The target was a phage integrase N-terminal SAM-like domain-containing protein from Actinomycetes, possibly a single domain of it: METILLAPSASLPVEDRLHLAIAAYLARYKDLSRKHAATDLRAFVSWCQERGLQPLQAQRPHIELYVRWMQEQARYKPSTVSRRLSVVIGFFRTCVIDGVLEHSPADYVRRPHVPPESPTLA

The starting binder was a 118-residue nanobody: QVQLQESGGGLVQPGGSLRLSCIASGRTQPKIVLGWFRQVPGKERTFVSGIAHNTQEYYYVNSVKGRFTISRDRAKNTVYLQMNSLKPEDTAVYYCAAMYYLFFDFYWGQGTQVTVSS

Folding the sequences together gives this model.
């Protein structure tokens, strides 16, 4: 596992660190999926910004609130909520792999239930 | 709008050195962040090193720390990656990337092959 050293002095620009982390995550997509992943990740970042939350400082309760917001206020379909949560989980996993974060705040977030098909379907 | 052109890749023996260059041209904006990424065939593209808008902040993944140095020549709109003490695991296609507006204007160069083999 690779770790990025952060200087303990001088003010680090939070925006630049976030931009590098986002680029590192999006780089893993091989063309066709990058636009969709960028859109999904932008939604999370915008949600954080609207609440004064720095995305790289998010904690598990914040991510759970994002899921609840998508369900209750944005009213996305369960499959869309699940897909967007997966992008957030993947982003934070990449942050850990790249040494931007020591631990992912998304490791133990409960995934929303995607309703099963009707029992009458065989 | 920004165009990136990498150069400086090649074949080198373990322990050798290469210097990659990335020339940025076209329209630029004040909050461009430039970075180097690499991709081994069959694997995900991964971050190597980045340089923030001001040149006081540099980022390196741990596997290259002490061996690679990122720098910028603002007069030439060029970012360099000096790669020393190269190892076979550094073999990859290296990409320069520019990032605008967080995630809307995300631009890559064409890539340059670095091969480290005996």
């Amino acid at each position: 596992m690779e770790t990025i050293l952060l200087a303990p002095s001088a003010s680090l620009p939070v925006e630049d660190r976030l931009h590098l982390a986002i680029a590192a995550y999006l780089a893993r997509y091989k063309d066709l999926s990058r636009k969709h992943a960028a859109t999904d990740l932008r939604a999370f970042v915008s949600w954080c910004q609207e609440r004064g939350l720095q995305p790289l400082q998010a904690q598990r309760p914040h991510i759970e609130l994002y899921v609840r917001w998508m369900q209750e206020q944005a009213r996305y379909k369960p499959s869309t909520v699940s897909r967007r949560l997966s992008v957030v989980i993947g982003f934070f996993r990449t942050c850990v792999i790249d040494g931007v974060l020591e631990h992912s705040p998304a490791d133990y977030v409960r995934r929303p239930h995607v309703p099963p098909e009707s029992p009458t379907l065989a | 709008q920004v165009q990136l052109q990498e150069s400086g890749g090649g074949l080198v023996q373990p322990g050798g050195s290469l210097r990659l260059s990335c020339i940025a041209s076209g329209r630029t904006q004040p909050k461009i962040v430039l970075g180097w990424f690499r991709q081994v065939p069959g694997k995900e593209r991964t971050f190597v090193s980045g340089i923030a808008h001001n040149t006081q902040e540099y980022y390196y993944v741990n596997s290259v720390k002490g061996r690679f140095t990122i720098s910028r020549d603002r007069a030439k709109n060029t970012v360099y990656l000096q790669m020393n003490s190269l190892k076979p695991e550094d073999t990859a296609v290296y990409y320069c990337a520019a990032m605008y507006y967080l995630f809307f204007d995300f631009y890559w160069g064409q890539g340059t092959q670095v091969t480290v083999s005996s």

The site was a largely helical surface of the target with both nonpolar and charged residues. All structures and outcomes were computed, and experiments might give different results. Numbering is sequential along each chain, not by an antibody scheme. Each variant was compared with the template, the best design up to that point.

The first variant carried Asn54Arg in CDR2. The starting nanobody could not be placed reliably on the target, so Asn54 had no assignable contacts. Predicted binding was about the same, the placement stayed uncertain, and the mutation was not kept.

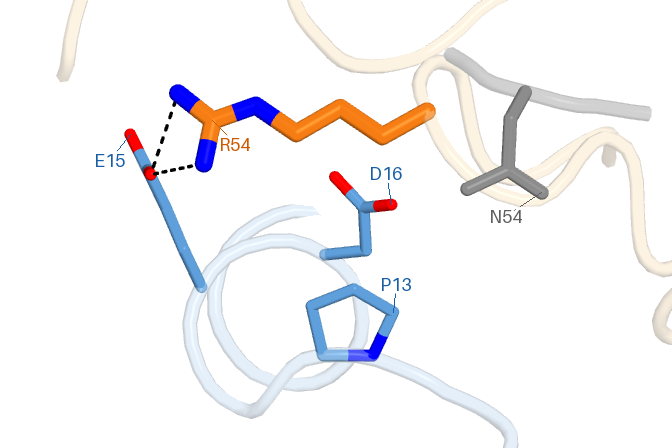
Asn54Arg with target Pro13, Glu15 and Asp16; in close-ups the old side chain is gray, the new one orange and target residues blue. Throughout, dashed lines are the polar contacts of just the one model drawn; only those that persist from model to model count as bonds in the text.

Ala52Arg lengthened another CDR2 residue with no defined partner and added a positive charge. The modelled interaction got weaker. Neither design docked convincingly, so contacts could not explain the difference.

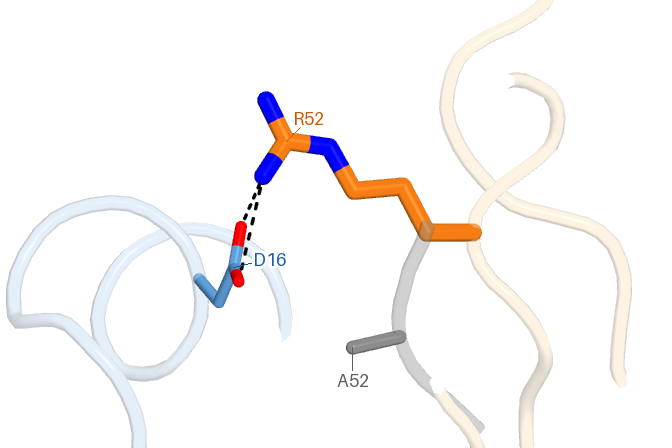
Ala52Arg with target Asp16.

Ala52Gln/Asn54Arg/Phe103Tyr combined polar replacements in CDR2 with an added hydroxyl in CDR3, again at residues without established contacts. The result was a predicted loss. The binding mode remained unresolved, and no single mutation could be blamed.

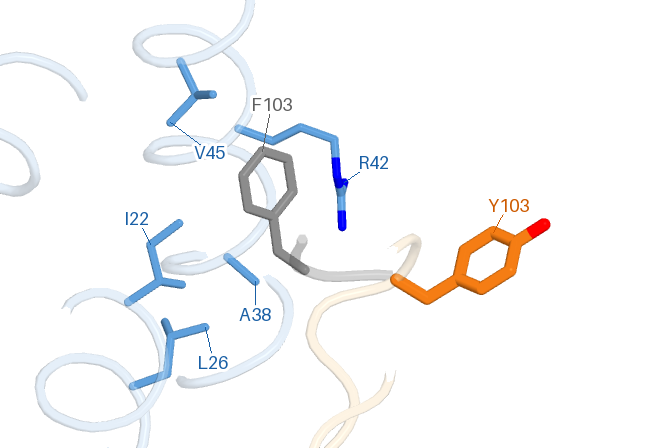
Phe103Tyr with target Ile22, Leu26, Ala38, Arg42 and Val45.

Tyr59Asp exchanged a CDR2 ring, whose partners were unknown, for a short acid. Predicted binding hardly changed, and the starting design remained the template. Without a defined complex, this said little about what the position preferred.

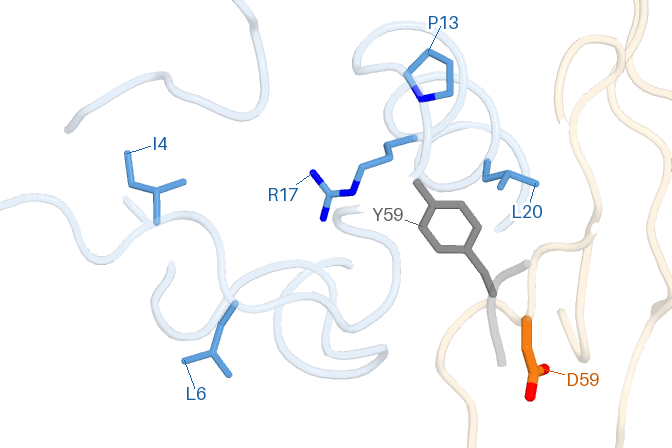
Tyr59Asp with target Ile4, Leu6, Pro13, Arg17 and Leu20.

Met99Phe replaced a flexible CDR3 side chain, also lacking assignable contacts, with a rigid ring. The modelled interface improved greatly, and this variant became the template. The nanobody now docked in a defined way, with Phe99 against target Ile22, Ala23 and Leu26. A flat hydrophobic ring probably anchored the loop on this nonpolar patch better than methionine could.

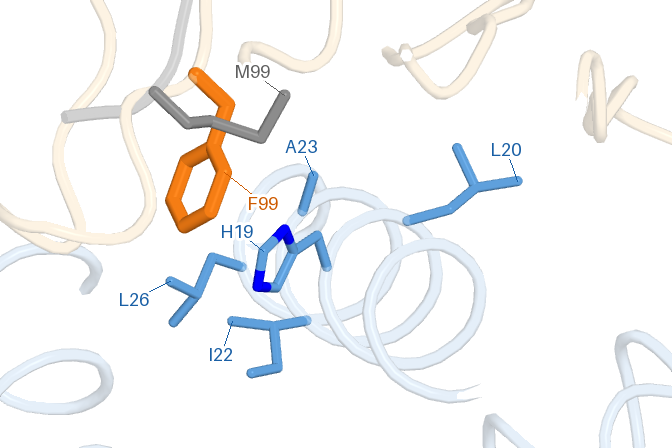
Met99Phe with target His19, Leu20, Ile22, Ala23 and Leu26.

Glu57Tyr/Tyr101His/Leu102Val altered CDR2 and CDR3 together. Glu57 had formed a salt bridge with target Arg17, Tyr101 had rested on target His19 and Ile22 while hydrogen bonding to Gln49, and the Leu102 backbone had hydrogen bonded to target Arg42. Predicted binding was much weaker. The nanobody shifted, leaving Tyr57 on target Leu12, His101 on His19 and Val102 only grazing Arg42. The lost polar interactions may have contributed, but the mutations could not be separated.

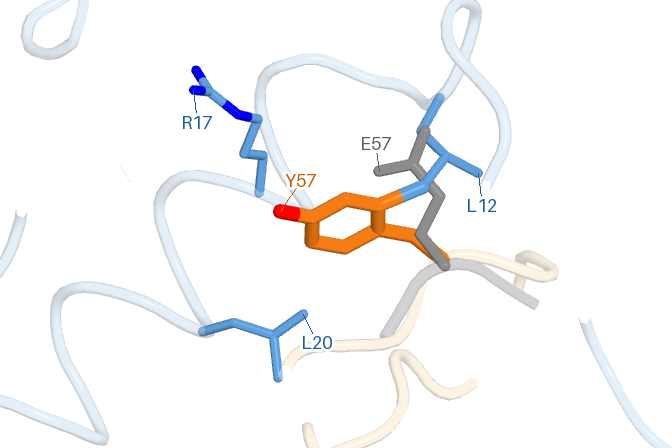
Glu57Tyr with target Leu12, Arg17 and Leu20, the old binder overlaid on the new pose.

Tyr101Asp changed only the CDR3 tyrosine that reached target His19, Ile22 and Gln49. The modelled interface deteriorated sharply. In a shifted pose, Asp101 touched and hydrogen bonded to His19 but reached neither of the others. A short acid apparently could not replace the ring's broad surface and length.

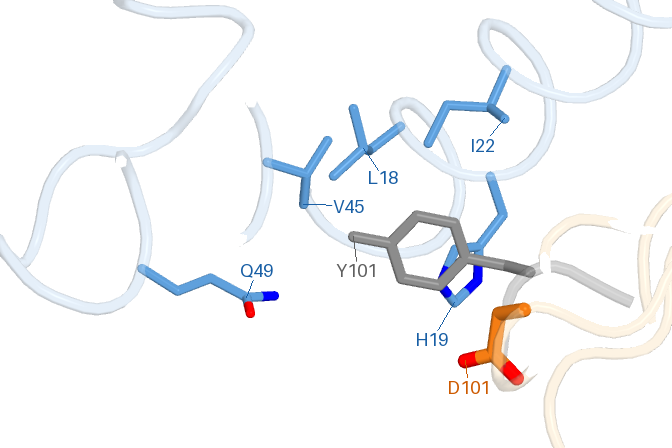
Tyr101Asp with target His19, Ile22 and Gln49.

Tyr101Asn put a neutral amide in place of the same ring on target His19 and Ile22. This too brought a large predicted loss. Asn101 made no persistent contact, and the nanobody moved. Binder Phe99 left target Ile22 and Leu26, and new contacts from binder Phe37, Phe47 and Phe103 did not compensate. Since both acid and amide fared poorly, the missing ring was a likelier cause than charge.

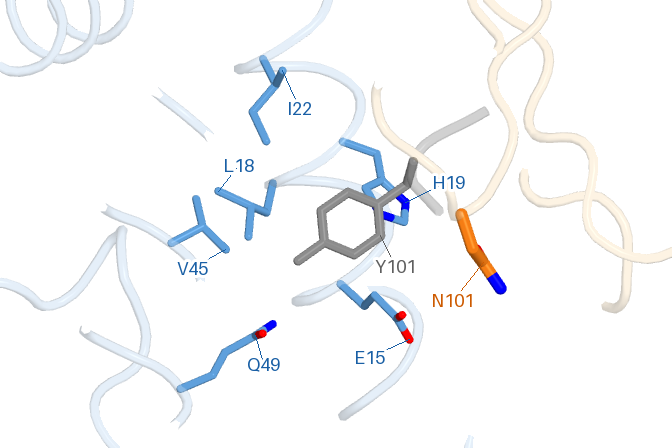
Tyr101Asn with target His19, Ile22, Val45 and Gln49.

Phe99Asn substituted a small polar group for the ring lying on target Ile22, Ala23 and Leu26. The modelled interaction became far weaker, and the complex was no longer well defined. Asparagine presumably offered too little nonpolar surface for this patch.

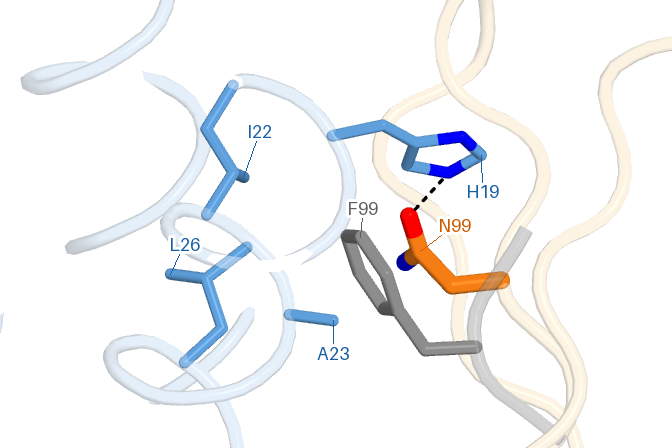
Phe99Asn with target His19, Ile22, Ala23 and Leu26.

Gly26Ile/Thr55Ser/Phe106Thr spanned all three CDRs. Gly26 had no lasting target contact, Thr55 touched target Pro13 and Asp16, and Phe106 covered target Ala23, Leu26, Ala27 and Arg34. The combination was predicted to be highly damaging and left no reliable docking. Removal of the Phe106 ring was a plausible cause, although it was not tested alone.

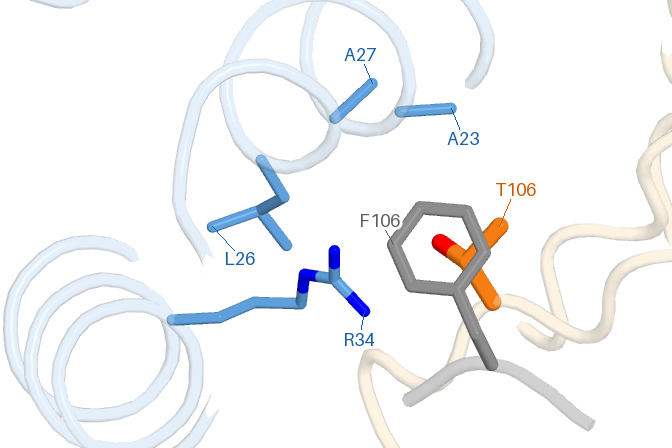
Phe106Thr with target Ala23, Leu26, Ala27 and Arg34.

Gly26His/Ile51Tyr/Phe99Tyr also changed each CDR. Gly26 made no consistent contact, Ile51 just brushed target Leu20, and Phe99 lay on target Ile22, Ala23 and Leu26. Predicted binding was stronger, and all three mutations entered the template. Tyr99 kept Ile22 and Ala23 and now touched and hydrogen bonded to target His19, whereas His26 and Tyr51 did not steadily engage the target. As the pose shifted, binder Lys31 and Tyr101 reached target Glu15, and Tyr101 left Ile22 and hydrogen bonded to Asp16. Binder Leu102 lost its backbone bond to target Arg42. The new hydroxyl at position 99 was a likely contributor, but this variant did not isolate it.

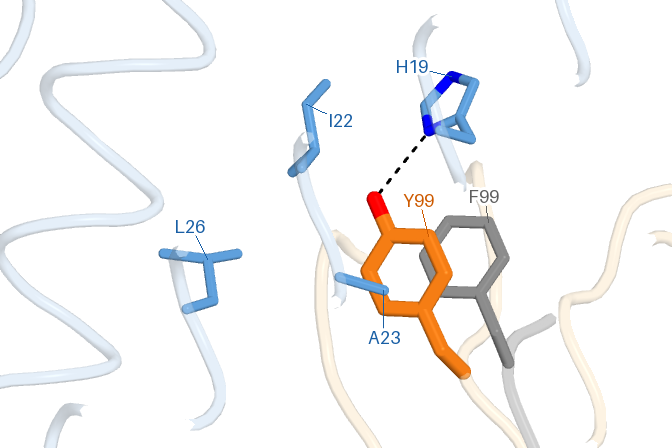
Phe99Tyr with target His19, Ile22, Ala23 and Leu26, the old binder overlaid on the new pose.

Tyr99Trp enlarged the ring that contacted target His19, Ile22 and Ala23. A large predicted loss followed, with no dependable placement. Aromatic character alone was evidently insufficient, perhaps because the indole was too wide for the space.

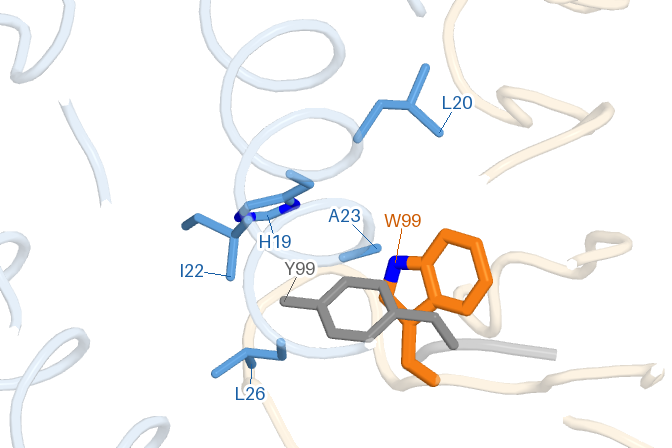
Tyr99Trp with target His19, Leu20, Ile22, Ala23 and Leu26.

Ala52Lys introduced a positive charge where the CDR2 alanine touched target Asp16. Despite the neighboring acid, predicted binding was much weaker, and the docking became uncertain. Together with the earlier arginine, this suggested that a long, charged side chain was hard to accommodate here.

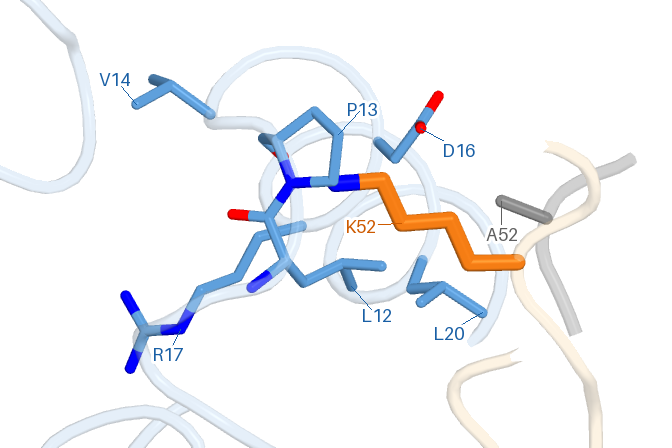
Ala52Lys with target Leu12, Asp16, Arg17 and Leu20, the variant overlaid on the template's pose.

Tyr99Gly removed the side chain that bonded to target His19 and lay against Ile22 and Ala23. The modelled interface deteriorated severely. Gly99 scarcely reached His19, and in the altered pose binder Lys31, Tyr101 and Phe104 lost packing with target Glu15, Asp16 and His19, respectively. The ring therefore seemed to help position its neighbors as well.

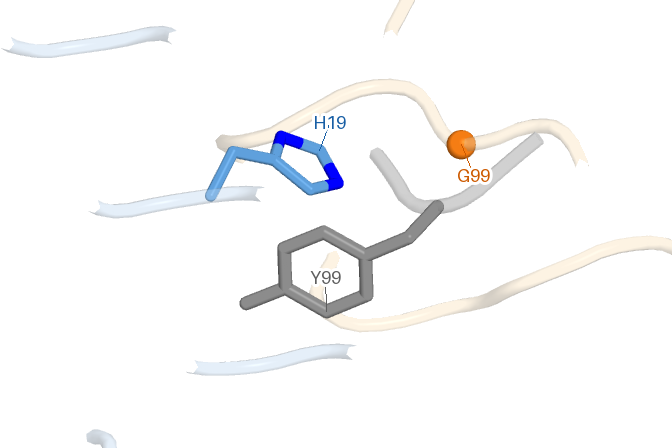
Tyr99Gly with target His19, the old binder overlaid on the new pose.

Phe104Trp enlarged a CDR3 ring seated among target His19, Ile22, Leu26, Arg42 and Val45. The mutation was predicted to be advantageous and was carried forward. Trp104 retained those partners and also reached target Ala38 and Leu41. Elsewhere, binder Val61 met target Asp98, while binder Phe103 lost a backbone hydrogen bond to Arg42. The indole probably filled this mostly hydrophobic pocket between helices more completely.

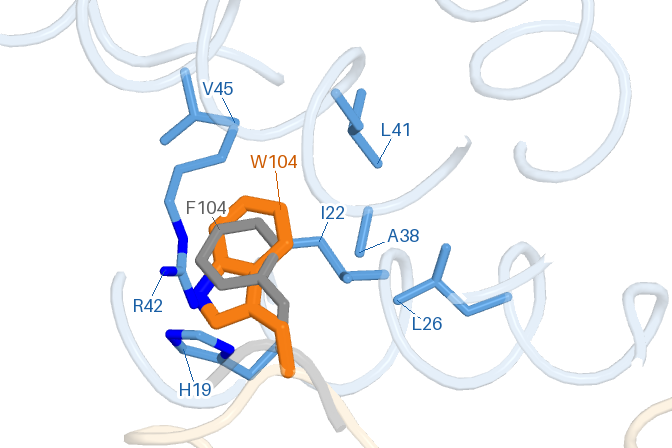
Phe104Trp with target His19, Ile22, Leu26, Ala38, Leu41, Arg42 and Val45.

Tyr99Phe removed only the hydroxyl from the ring that hydrogen bonded to target His19. The modelled interaction got weaker, so tyrosine stayed. Phe99 returned to target Ile22, Ala23 and Leu26 without the His19 bond, and binder Tyr101 lost contact with target Glu15. This single mutation supported a role for the hydroxyl in the earlier gain from the triple variant.

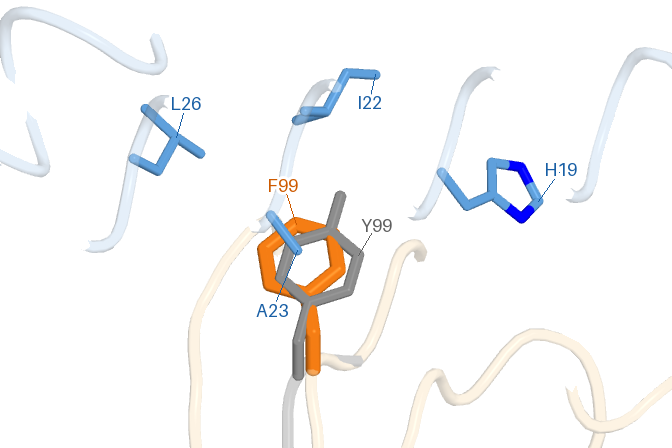
Tyr99Phe with target His19, Ile22, Ala23 and Leu26.

Tyr59Phe deleted the hydroxyl of a CDR2 ring resting on target Leu12 and Leu20. It was predicted to be tolerated, without a gain, and was not adopted. Phe59 kept Leu20 and traded Leu12 for target Leu6. Among these leucines, either ring appeared adequate.

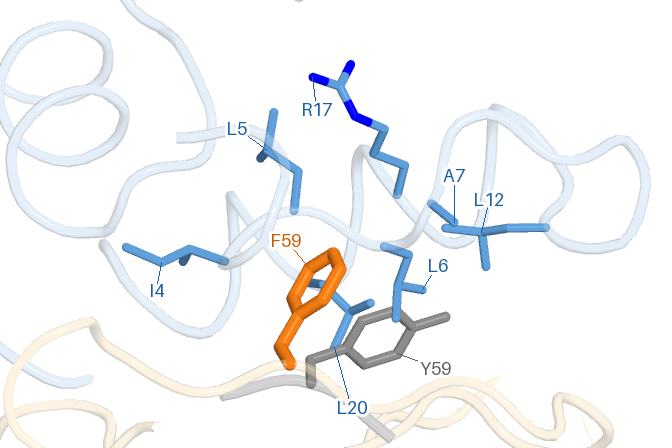
Tyr59Phe with target Leu6, Leu12, Arg17 and Leu20.

Thr55Arg extended a CDR2 residue that only skimmed target Leu12 and Asp16. Predicted binding was essentially unchanged, and the template stood. Arg55 lay against target Leu12 and Pro13 and formed a salt bridge with Asp16. However, the pose shifted, and binder Tyr58 and Val61 left target Leu5 and Asp98, which may have offset the new interactions.

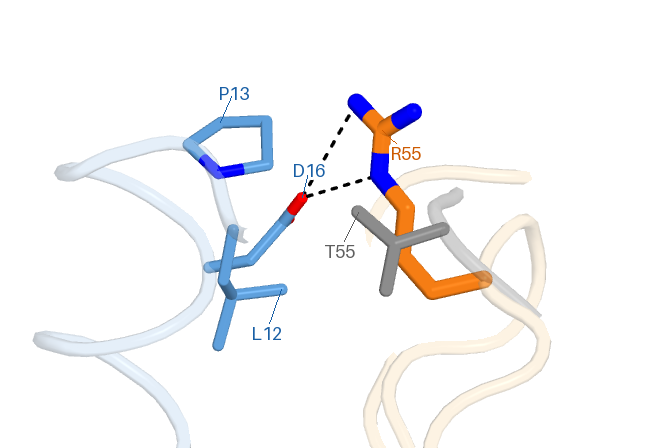
Thr55Arg with target Leu12, Pro13 and Asp16.

Ala52Leu added nonpolar bulk to the alanine beside target Asp16. The modelled interface neither improved nor deteriorated appreciably, and alanine was retained. Leu52 contacted target Leu12 and Leu20, and binder Asn54 gained a hydrogen bond to Asp16. Against this, binder Tyr58 left target Leu5, and binder Arg45 approached the like-charged target Arg34. Because leucine fitted, the trouble with lysine and arginine probably lay in charge or length rather than bulk alone.

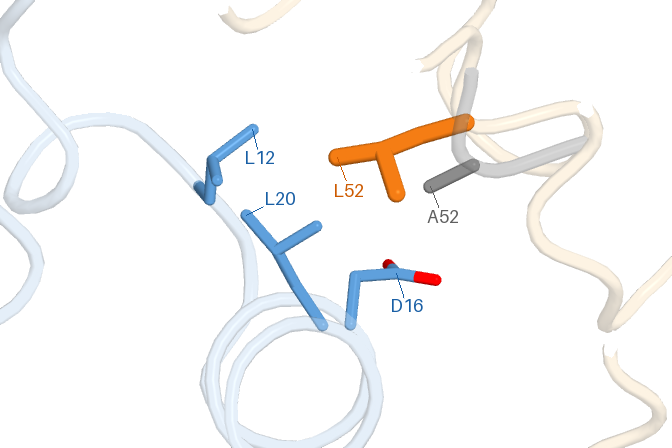
Ala52Leu with target Leu12, Asp16 and Leu20.

The best design overall carried Gly26His/Ile51Tyr/Met99Tyr/Phe104Trp. It had a confidently modelled interface and far stronger predicted binding than the start.

Its sequence was: QVQLQESGGGLVQPGGSLRLSCIASHRTQPKIVLGWFRQVPGKERTFVSGYAHNTQEYYYVNSVKGRFTISRDRAKNTVYLQMNSLKPEDTAVYYCAAYYYLFWDFYWGQGTQVTVSS

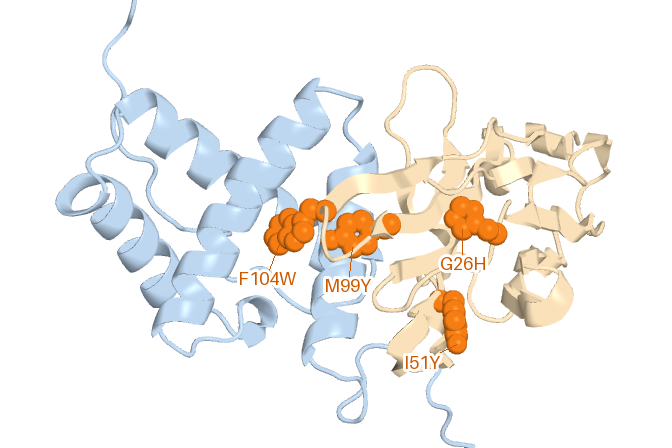
The final complex, with the target pale blue, the binder pale orange and side chains that differ from the start as orange spheres.

For this target, the predictions favored an interface built on CDR3 aromatics, each sized to its place. Binder position 99 did best with tyrosine, covering target Ile22 and Ala23 while hydrogen bonding to His19. Position 104 favored tryptophan in the pocket lined by target Ile22, Leu26, Ala38, Leu41 and Val45. Position 101 favored tyrosine, which ended up along target Glu15, Asp16 and His19. Binder Phe106 covered target Ala23, Leu26 and Ala27, although its individual importance was untested.

Around this core, binder Val33, Phe47 and Tyr59 met target Leu20. Salt bridges, none tested alone, joined binder Lys31 to target Glu15, binder Glu44 to target Arg28, and binder Asp105 to target Arg34 and Lys35. CDR2 accepted leucine at 52, arginine at 55 and phenylalanine at 59, but the new contacts brought no predicted gain. The predictions argued against small or polar replacements for the rings at 99 and 101, against tryptophan at 99, and against long, positively charged side chains at 52.